The target is a DUF1566 domain-containing protein from Pseudomonadota.

Target sequence: MKKSIYGLLITTLLLSNSVVAECRYQHSEQASEKRFTINEGQIFDAKTNLTWQRCSLGTHWSSAESCTGKVEYLSLREAKERAALFSDGWRLPNIEELFSLLDMDCTKPSINTKYFPDLVESVEGSPYWSSTEVSDLPILFYFIDFWNGNADGHTEGFHLAVRLVKSS

Starting nanobody, numbered sequentially along the chain: QVQLVETGGGLVQPGGSLRLSCTASGFTYNQNLMTWYRQAPGKQRELVAVITYSGGFTNYTDSVRGRFTISRDNTKNMVYLQMNSLKPEDTAVYYCNVAFSKSWGQGTQVTVSS

Predicted starting complex, target first:
């Protein structure tokens, strides 16, 4: 029996070099500094008036300017239950909110890692839950794969990462 | 910017078949969940079928289940809707869409009449 079930997920943090996104010269650094305001483990996004956790569920912001701990991969039901434990308006994002973080001027991952530095590479990319059902087919929910920069759907029992958001 | 082109519509007798094709282009949307919708005159646009990028999941609205088949060819960036056993109530303009995009193509007219 692998005693490292807990240690494997922690070792995934150590094993993987999170792929460093290159958000290159097509993207103004001054525009990003106007859009995003860093407040420790939170990011205010002036484009959407949303505040984001910088760290995915399972991890927390440290004074070393990184997310420490083990990213949790949760079913949608588990993700909703976990979000409900937070006070102060934290919740799962809907698909439009989550999509607003995609930055197609960045390559693998397709997100500005200066502001969201916690991406974990996996075999399936970096998929994150949204709360949004796909049209009138309630067995599928949208997710964003921040590694490949796309929006797709999965059944709610699949285990994905979670980034919480709140309205400002 | 998403660009959607639907083709393959036409006039067909009840019981007939048509195959619709959709091309979606745009940097963000070429590797995404794809859907078919339809809109009859004076009615709201309604979902017809959905396919995930991997092709591992498909689903259909009840009125077309068993008669229509959605498929995709990711090497050609094409999505298809095979429509069999067509009925007059299938008459509509058919649209494809990518993920949750609010941009629509011109659609393709399907008319089923005797």
């Amino acid at each position: 029996m692998k005693k490292s079930i807990y240690g494997l997920l922690i070792t995934t943090l150590l094993l993987s070099n999170s792929v460093v996104a290159e958000c290159r010269y097509q993207h103004s650094e001054q525009a990003s500094e106007k859009r995003f305001t860093i407040n420790e483990g939170q990011i205010f996004d002036a484009k959407t008036n949303l505040t984001w956790q910088r760290c995915s569920l399972g991890t927390h912001w440290s004074s070393a300017e990184s997310c420490t701990g083990k990213v949790e991969y949760l079913s949608l039901r588990e993700a909703k239950e976990r979000a409900a434990l937070f006070s102060d308006g934290w919740r799962l994002p809907n698909i439009e909110e989550l999509f607003s973080l995609l930055d197609m001027d960045c390559t693998k991952p397709s997100i500005n890692t200066k502001y969201f530095p916690d991406l974990v590479e996996s075999v399936e990319g970096s998929p994150y839950w949204s709360s949004t059902e796909v049209s009138d087919l309630p067995i599928l929910f949208y997710f964003i794969d921040f590694w490949n920069g796309n929006a797709d759907g999965h059944t709610e029992g699949f285990h994905l990462a979670v980034r919480l958001v709140k309205s400002s | 910017q998403v660009q959607l082109v639907e083709t393959g519509g036409g006039l067909v007798q009840p019981g007939g078949s048509l195959r619709l094709s959709c091309t979606a282009s745009g940097f963000t949307y070429n590797q995404n969940l794809m859907t078919w919708y339809r809109q009859a005159p004076g009615k709201q646009r309604e979902l017809v079928a959905v396919i995930t990028y991997s092709g591992g999941f498909t689903n259909y609205t009840d009125s077309v289940r068993g008669r229509f088949t959605i498929s995709r060819d990711n090497t050609k960036n094409m999505v298809y809707l095979q429509m069999n056993s067509l009925k007059p109530e299938d008459t509509a303009v058919y649209y494809c869409n990518v993920a949750f995009s609010k941009s629509w193509g011109q659609g393709t007219q399907v008319t089923v009449s005797s």

All structures and binding outcomes here are computed predictions, not measurements.

## Trial 1: N32->W and Y53->K

The binder's N32, in CDR1, rests against target N150 and A151, hydrogen bonding to the latter's backbone. In CDR2, Y53 makes a backbone hydrogen bond to target D152. With both substitutions, the nanobody is predicted to bind better and becomes the current lead.

W32 gives up its hydrogen bond but reaches target F99. K53 keeps the backbone bond, adding a salt bridge to target D145 and a hydrogen bond to N150. Either aromatic packing or the polar links could explain the gain.

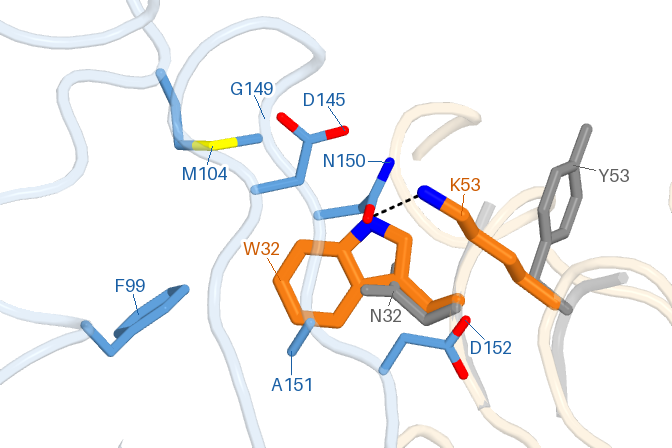
N32->W and Y53->K near target F99, D145, N150 and D152, with old side chains gray, new ones orange and target residues blue. Dashes in these pictures mark polar contacts in a single prediction; only those that persist from model to model count as bonds in the text.

## Trial 2: F100->I

In CDR3, F100 nestles among target I95, E96, F99 and Y142. The isoleucine variant is predicted to bind far worse. No reliable pose emerges, suggesting that a smaller, branched side chain cannot replace the broad ring.

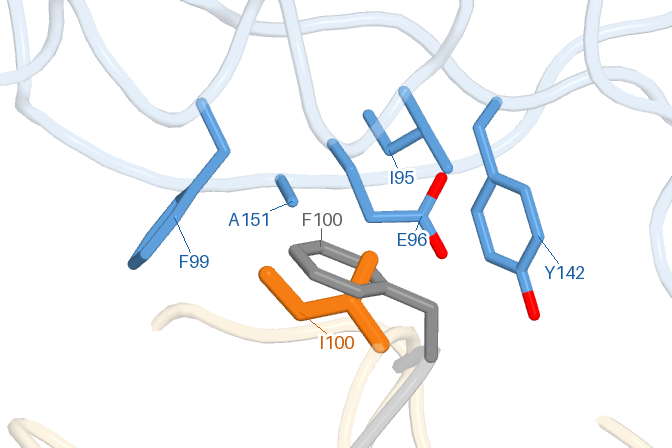
F100->I beside target I95, E96, F99 and Y142.

## Trial 3: V50->E and F100->Y

CDR2's V50, which touches target L137, becomes acidic, while F100 gains a hydroxyl. Predicted binding is far worse, with no dependable pose. A charge beside leucine or a hydroxyl in a largely nonpolar site could be responsible.

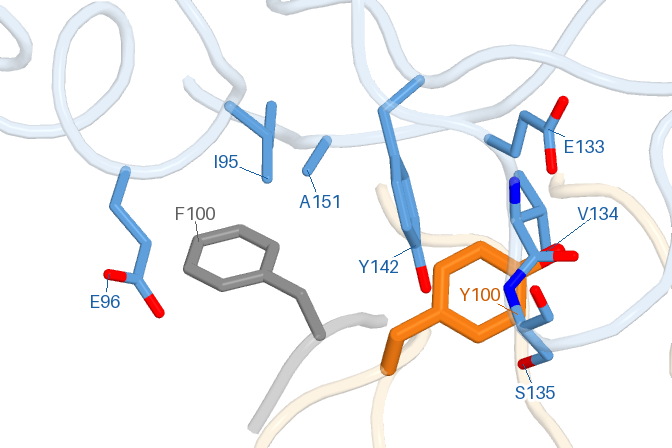
F100->Y overlaid on the earlier pose, near target I95, E96 and Y142.

## Trial 4: G55->D

G55 in CDR2 has no consistent contact with the target. The aspartate variant is predicted to bind better and takes over as the current lead.

D55 only grazes target H154. Nearby, binder S54 gains a backbone hydrogen bond to target D152, while binder K53 loses its links to target D145 and N150. The benefit may come from reshaping the loop.

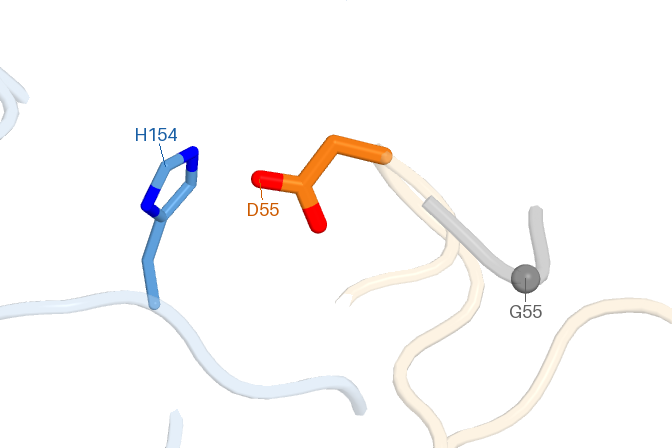
G55->D beside target H154, with the earlier binder overlaid on the variant's pose.

## Trial 5: G26->L and K53->Y

CDR1's G26 has no regular partner, and K53 retains only its backbone bond to target D152. Adding leucine and restoring tyrosine gives a design predicted to bind better, so both carry forward.

L26 finds no partner either, and Y53 keeps the same bond. Binder T52 now meets target G153, but the contacts offer little explanation.

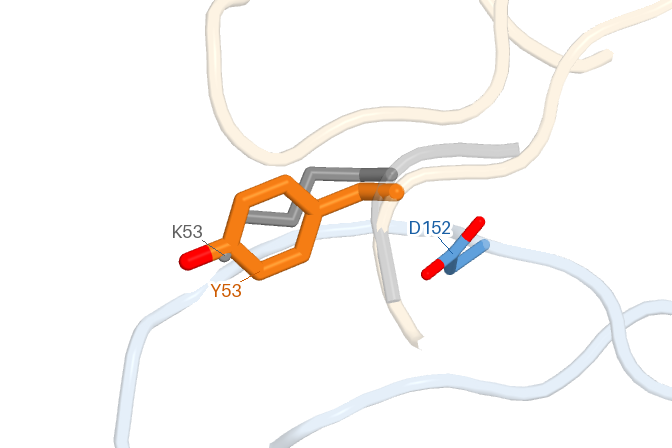
K53->Y beside target D152.

## Trial 6: L33->D and A99->P

L33 in CDR1 lies against target V134, Y142 and D152 and pairs backbones with A151. CDR3's A99 makes a backbone hydrogen bond to target Y142. This variant is predicted to bind far worse and cannot be placed confidently. Burying a charge is probably costly, and proline, lacking an amide hydrogen, may disrupt backbone bonding.

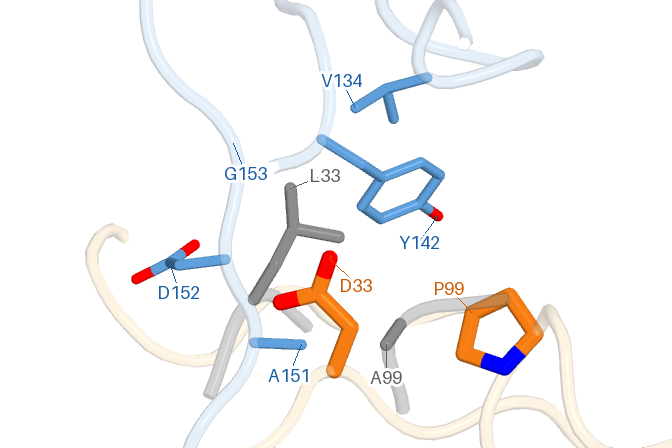
L33->D and A99->P near target V134, Y142 and A151.

## Trial 7: F27->M and T52->Q

In the current lead, CDR1's F27 makes no lasting contact, while CDR2's T52 sits against target L140 and G153. The substituted design is predicted to bind far worse.

M27 reaches target M104, and Q52 trades its packing for a hydrogen bond to the backbone of target G153. Losing threonine's compact fit may matter, though the two effects cannot be separated.

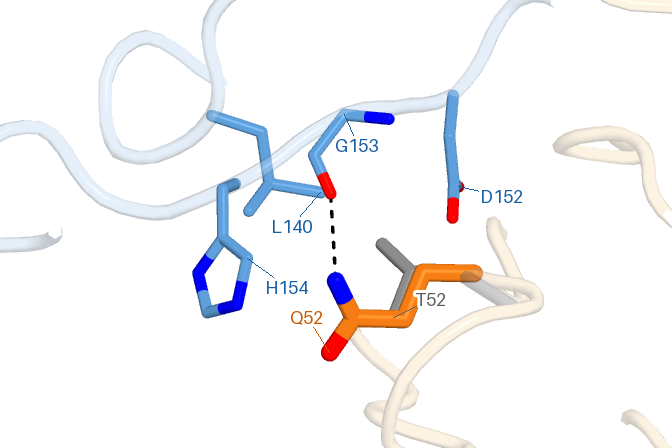
T52->Q beside target L140 and G153.

## Trial 8: A99->Y

The binder's small A99, with its backbone bond to target Y142, becomes a bulky aromatic. The result is predicted to bind far worse.

Y99 touches target I95 and Y142 but loses the bond, and binder F100 no longer rests on Y142. The added ring probably crowds its neighbor.

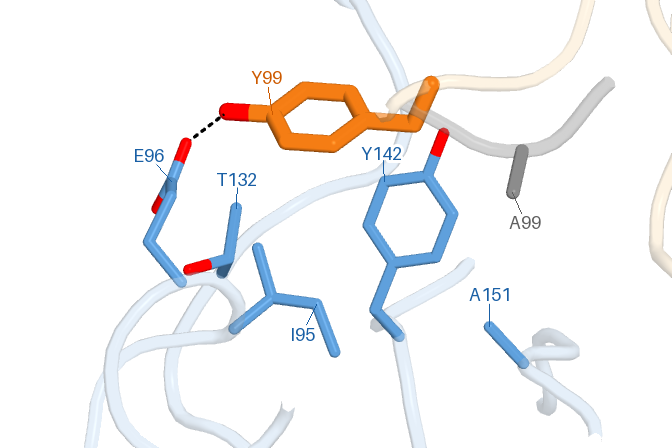
A99->Y near target I95 and Y142.

## Trial 9: L33->M and F100->I

Binder L33 and F100 both lean on target Y142. Replacing them with other hydrophobic residues leaves the nanobody predicted to bind far worse.

M33 preserves leucine's contacts, but I100 misses target E96, and framework Y37 loses its hydrogen bond to target S135. Given trial 2, isoleucine is the likelier cause.

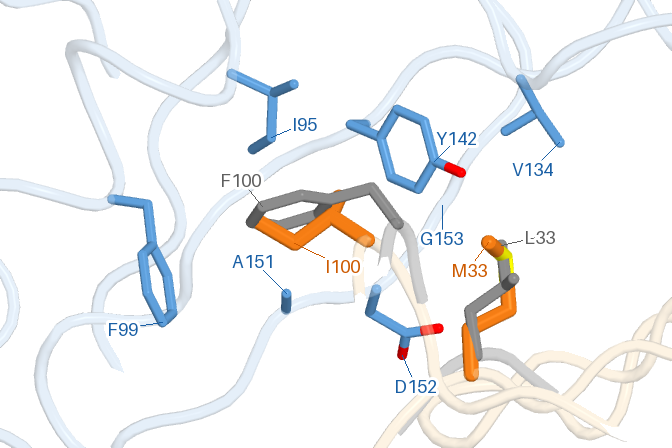
L33->M and F100->I among target I95, F99, V134 and Y142.

## Trial 10: Q31->R and N59->V

CDR1's Q31 hydrogen bonds to target N150, and CDR2's N59 touches target L137. The new pair is predicted to bind better, making this the current lead.

R31 drops the hydrogen bonds and lies along target N148 and N150. V59 keeps the L137 contact, plausibly a better match for a nonpolar partner. Binder F57 also reaches target T155, and binder F100 regains a backbone bond to target Y142. Either substitution could drive the gain.

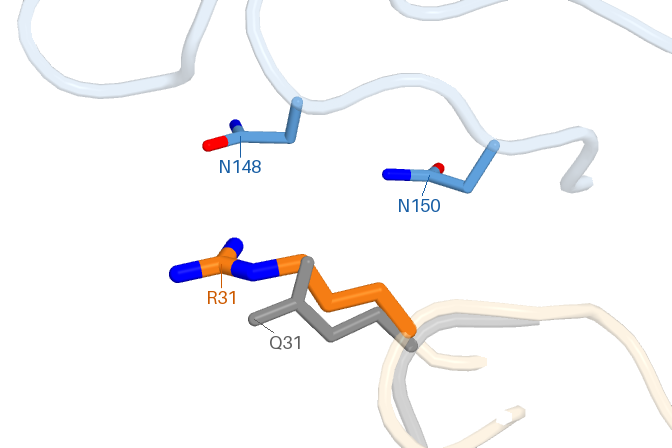
Q31->R beside target N148 and N150.

## Trial 11: L33->F and S54->Y

Binder L33 sits by target V134 and Y142. In CDR2, S54 touches target F143 and hydrogen bonds to D152, G153 and H154. With rings at both positions, the design is predicted to bind worse.

F33 adds contacts with target L140 and G153, and Y54 reaches target F158, but serine's bonds to G153 and H154 disappear. The extra packing apparently fails to repay what the bulk disturbs.

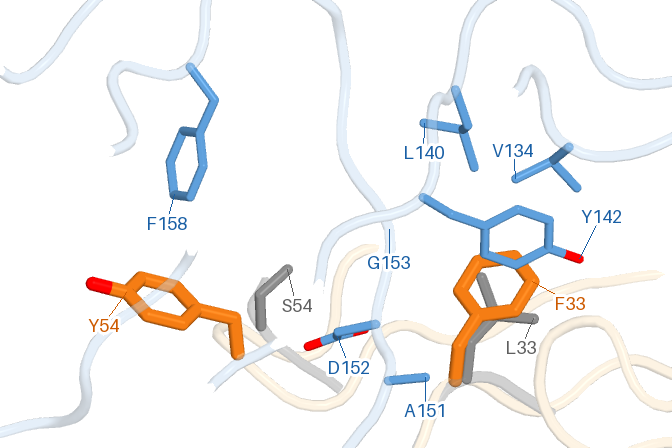
L33->F and S54->Y near target L140, Y142, G153 and F158.

## Trial 12: Y53->R and F100->P

Binder Y53 and F100 make backbone bonds to target D152 and Y142, respectively. After substitution, predicted binding is far worse.

R53 keeps its bond, whereas P100 loses target E96 and Y142. Proline removes both the aromatic ring and the amide hydrogen, making it the main suspect.

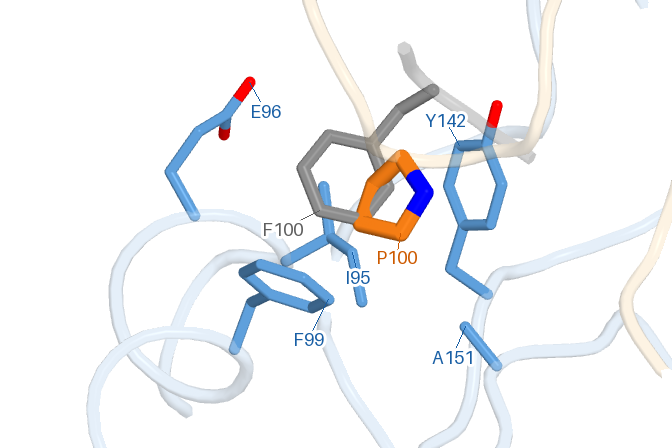
F100->P beside target I95, F99, Y142 and A151.

## Trial 13: L33->V and F100->Y

Binder L33, next to target V134, is shortened, and F100, against the target's I95 and F99, becomes tyrosine. This combination is predicted to bind far worse.

V33 no longer reaches V134, although Y100 keeps all of phenylalanine's contacts. A packing gap, a poorly accommodated hydroxyl or both may be at fault.

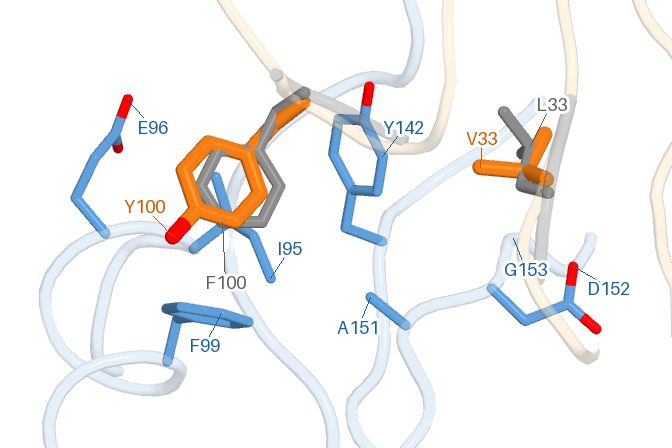
L33->V and F100->Y near target I95, F99, Y142 and D152.

## Trial 14: F27->L and L33->Y

In CDR1, F27 now touches target M104, while L33 contacts target V134 and Y142. The variant is predicted to bind far worse. It yields no trustworthy pose, perhaps because tyrosine is too large and polar for position 33, though L27 may contribute.

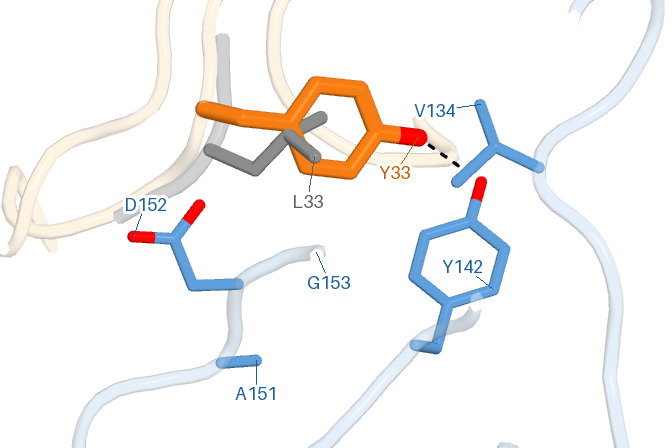
L33->Y beside target V134, Y142 and D152.

## Trial 15: Y53->A and K102->Y

Binder Y53 holds target D152 through a backbone bond, and CDR3's K102 forms a salt bridge with target E96. Predicted binding is about the same, so the current lead stays.

A53 keeps the bond, which needs no ring, while Y102 merely brushes E96. The salt bridge seems dispensable, unless the substitutions offset each other.

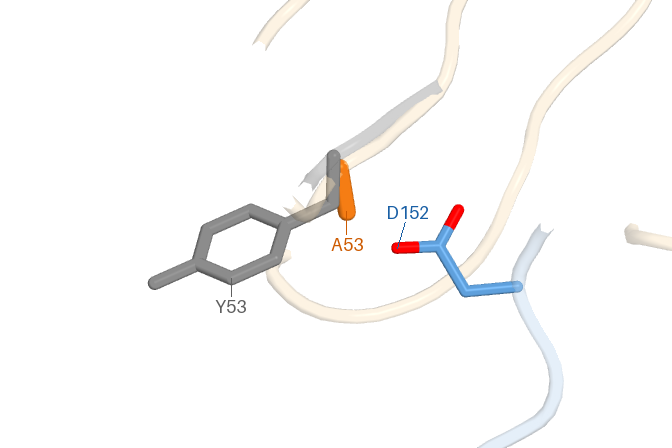
Y53->A beside target D152.

## Trial 16: R31->Y and L33->M

Binder R31 spans target N148 and N150, and binder L33 adjoins target V134 and Y142. With both replaced, the nanobody is predicted to bind worse.

Y31 keeps only N150, while M33 retains leucine's partners. Binder T52 and S54 also lose contacts, so the cost may extend into CDR2.

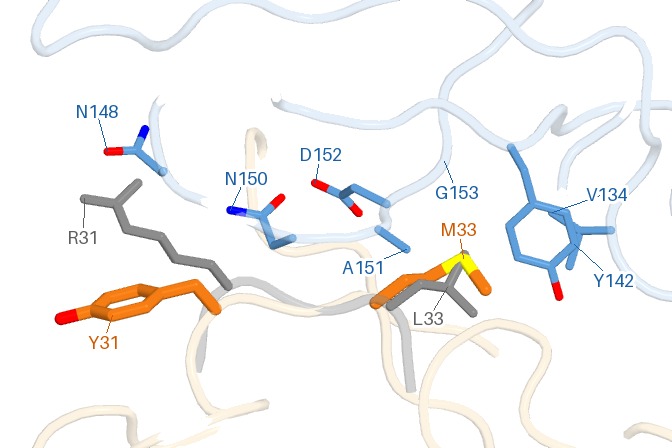
R31->Y and L33->M near target V134, Y142, N148 and N150.

## What this target wants

The best design carries G26->L, Q31->R, N32->W, G55->D and N59->V, and is predicted to bind far better than the starting nanobody.

Final sequence: QVQLVETGGGLVQPGGSLRLSCTASLFTYNRWLMTWYRQAPGKQRELVAVITYSDGFTVYTDSVRGRFTISRDNTKNMVYLQMNSLKPEDTAVYYCNVAFSKSWGQGTQVTVSS

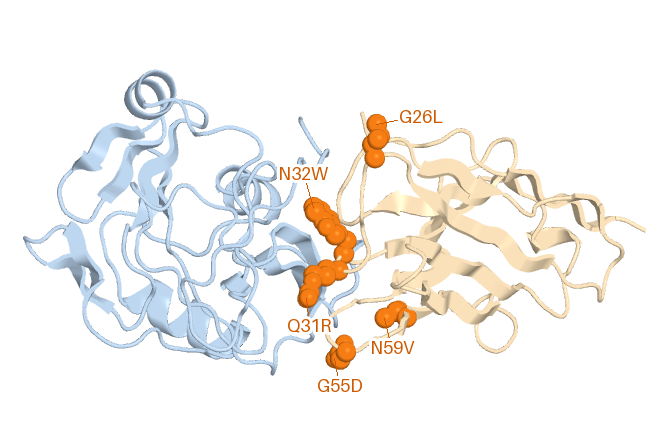
The final complex, with the target pale blue, the binder pale orange and side chains that differ from the start as orange spheres.

The predictions favor a closely fitted hydrophobic center: binder F100 against target I95, F99 and Y142, a small A99 beside it, and L33 against target V134 and Y142. Every variant altering these binder positions fares worse, although L33 is never changed alone.

Around that center, they favor aromatic W32 near target F99 and M104, long R31 along target N148 and N150, and nonpolar V59 on target L137, each introduced alongside another substitution. In CDR2, compact, polar T52 and S54 appear to suit the target strand from D152 to H154, and aspartate is preferred to glycine at 55. Binder positions 53 and 102 look more tolerant.

The predictions argue against bulk at 99 and isoleucine at 100 most directly. Paired substitutions also caution against proline at either position, charge at 33 or 50, and large side chains at 52 or 54.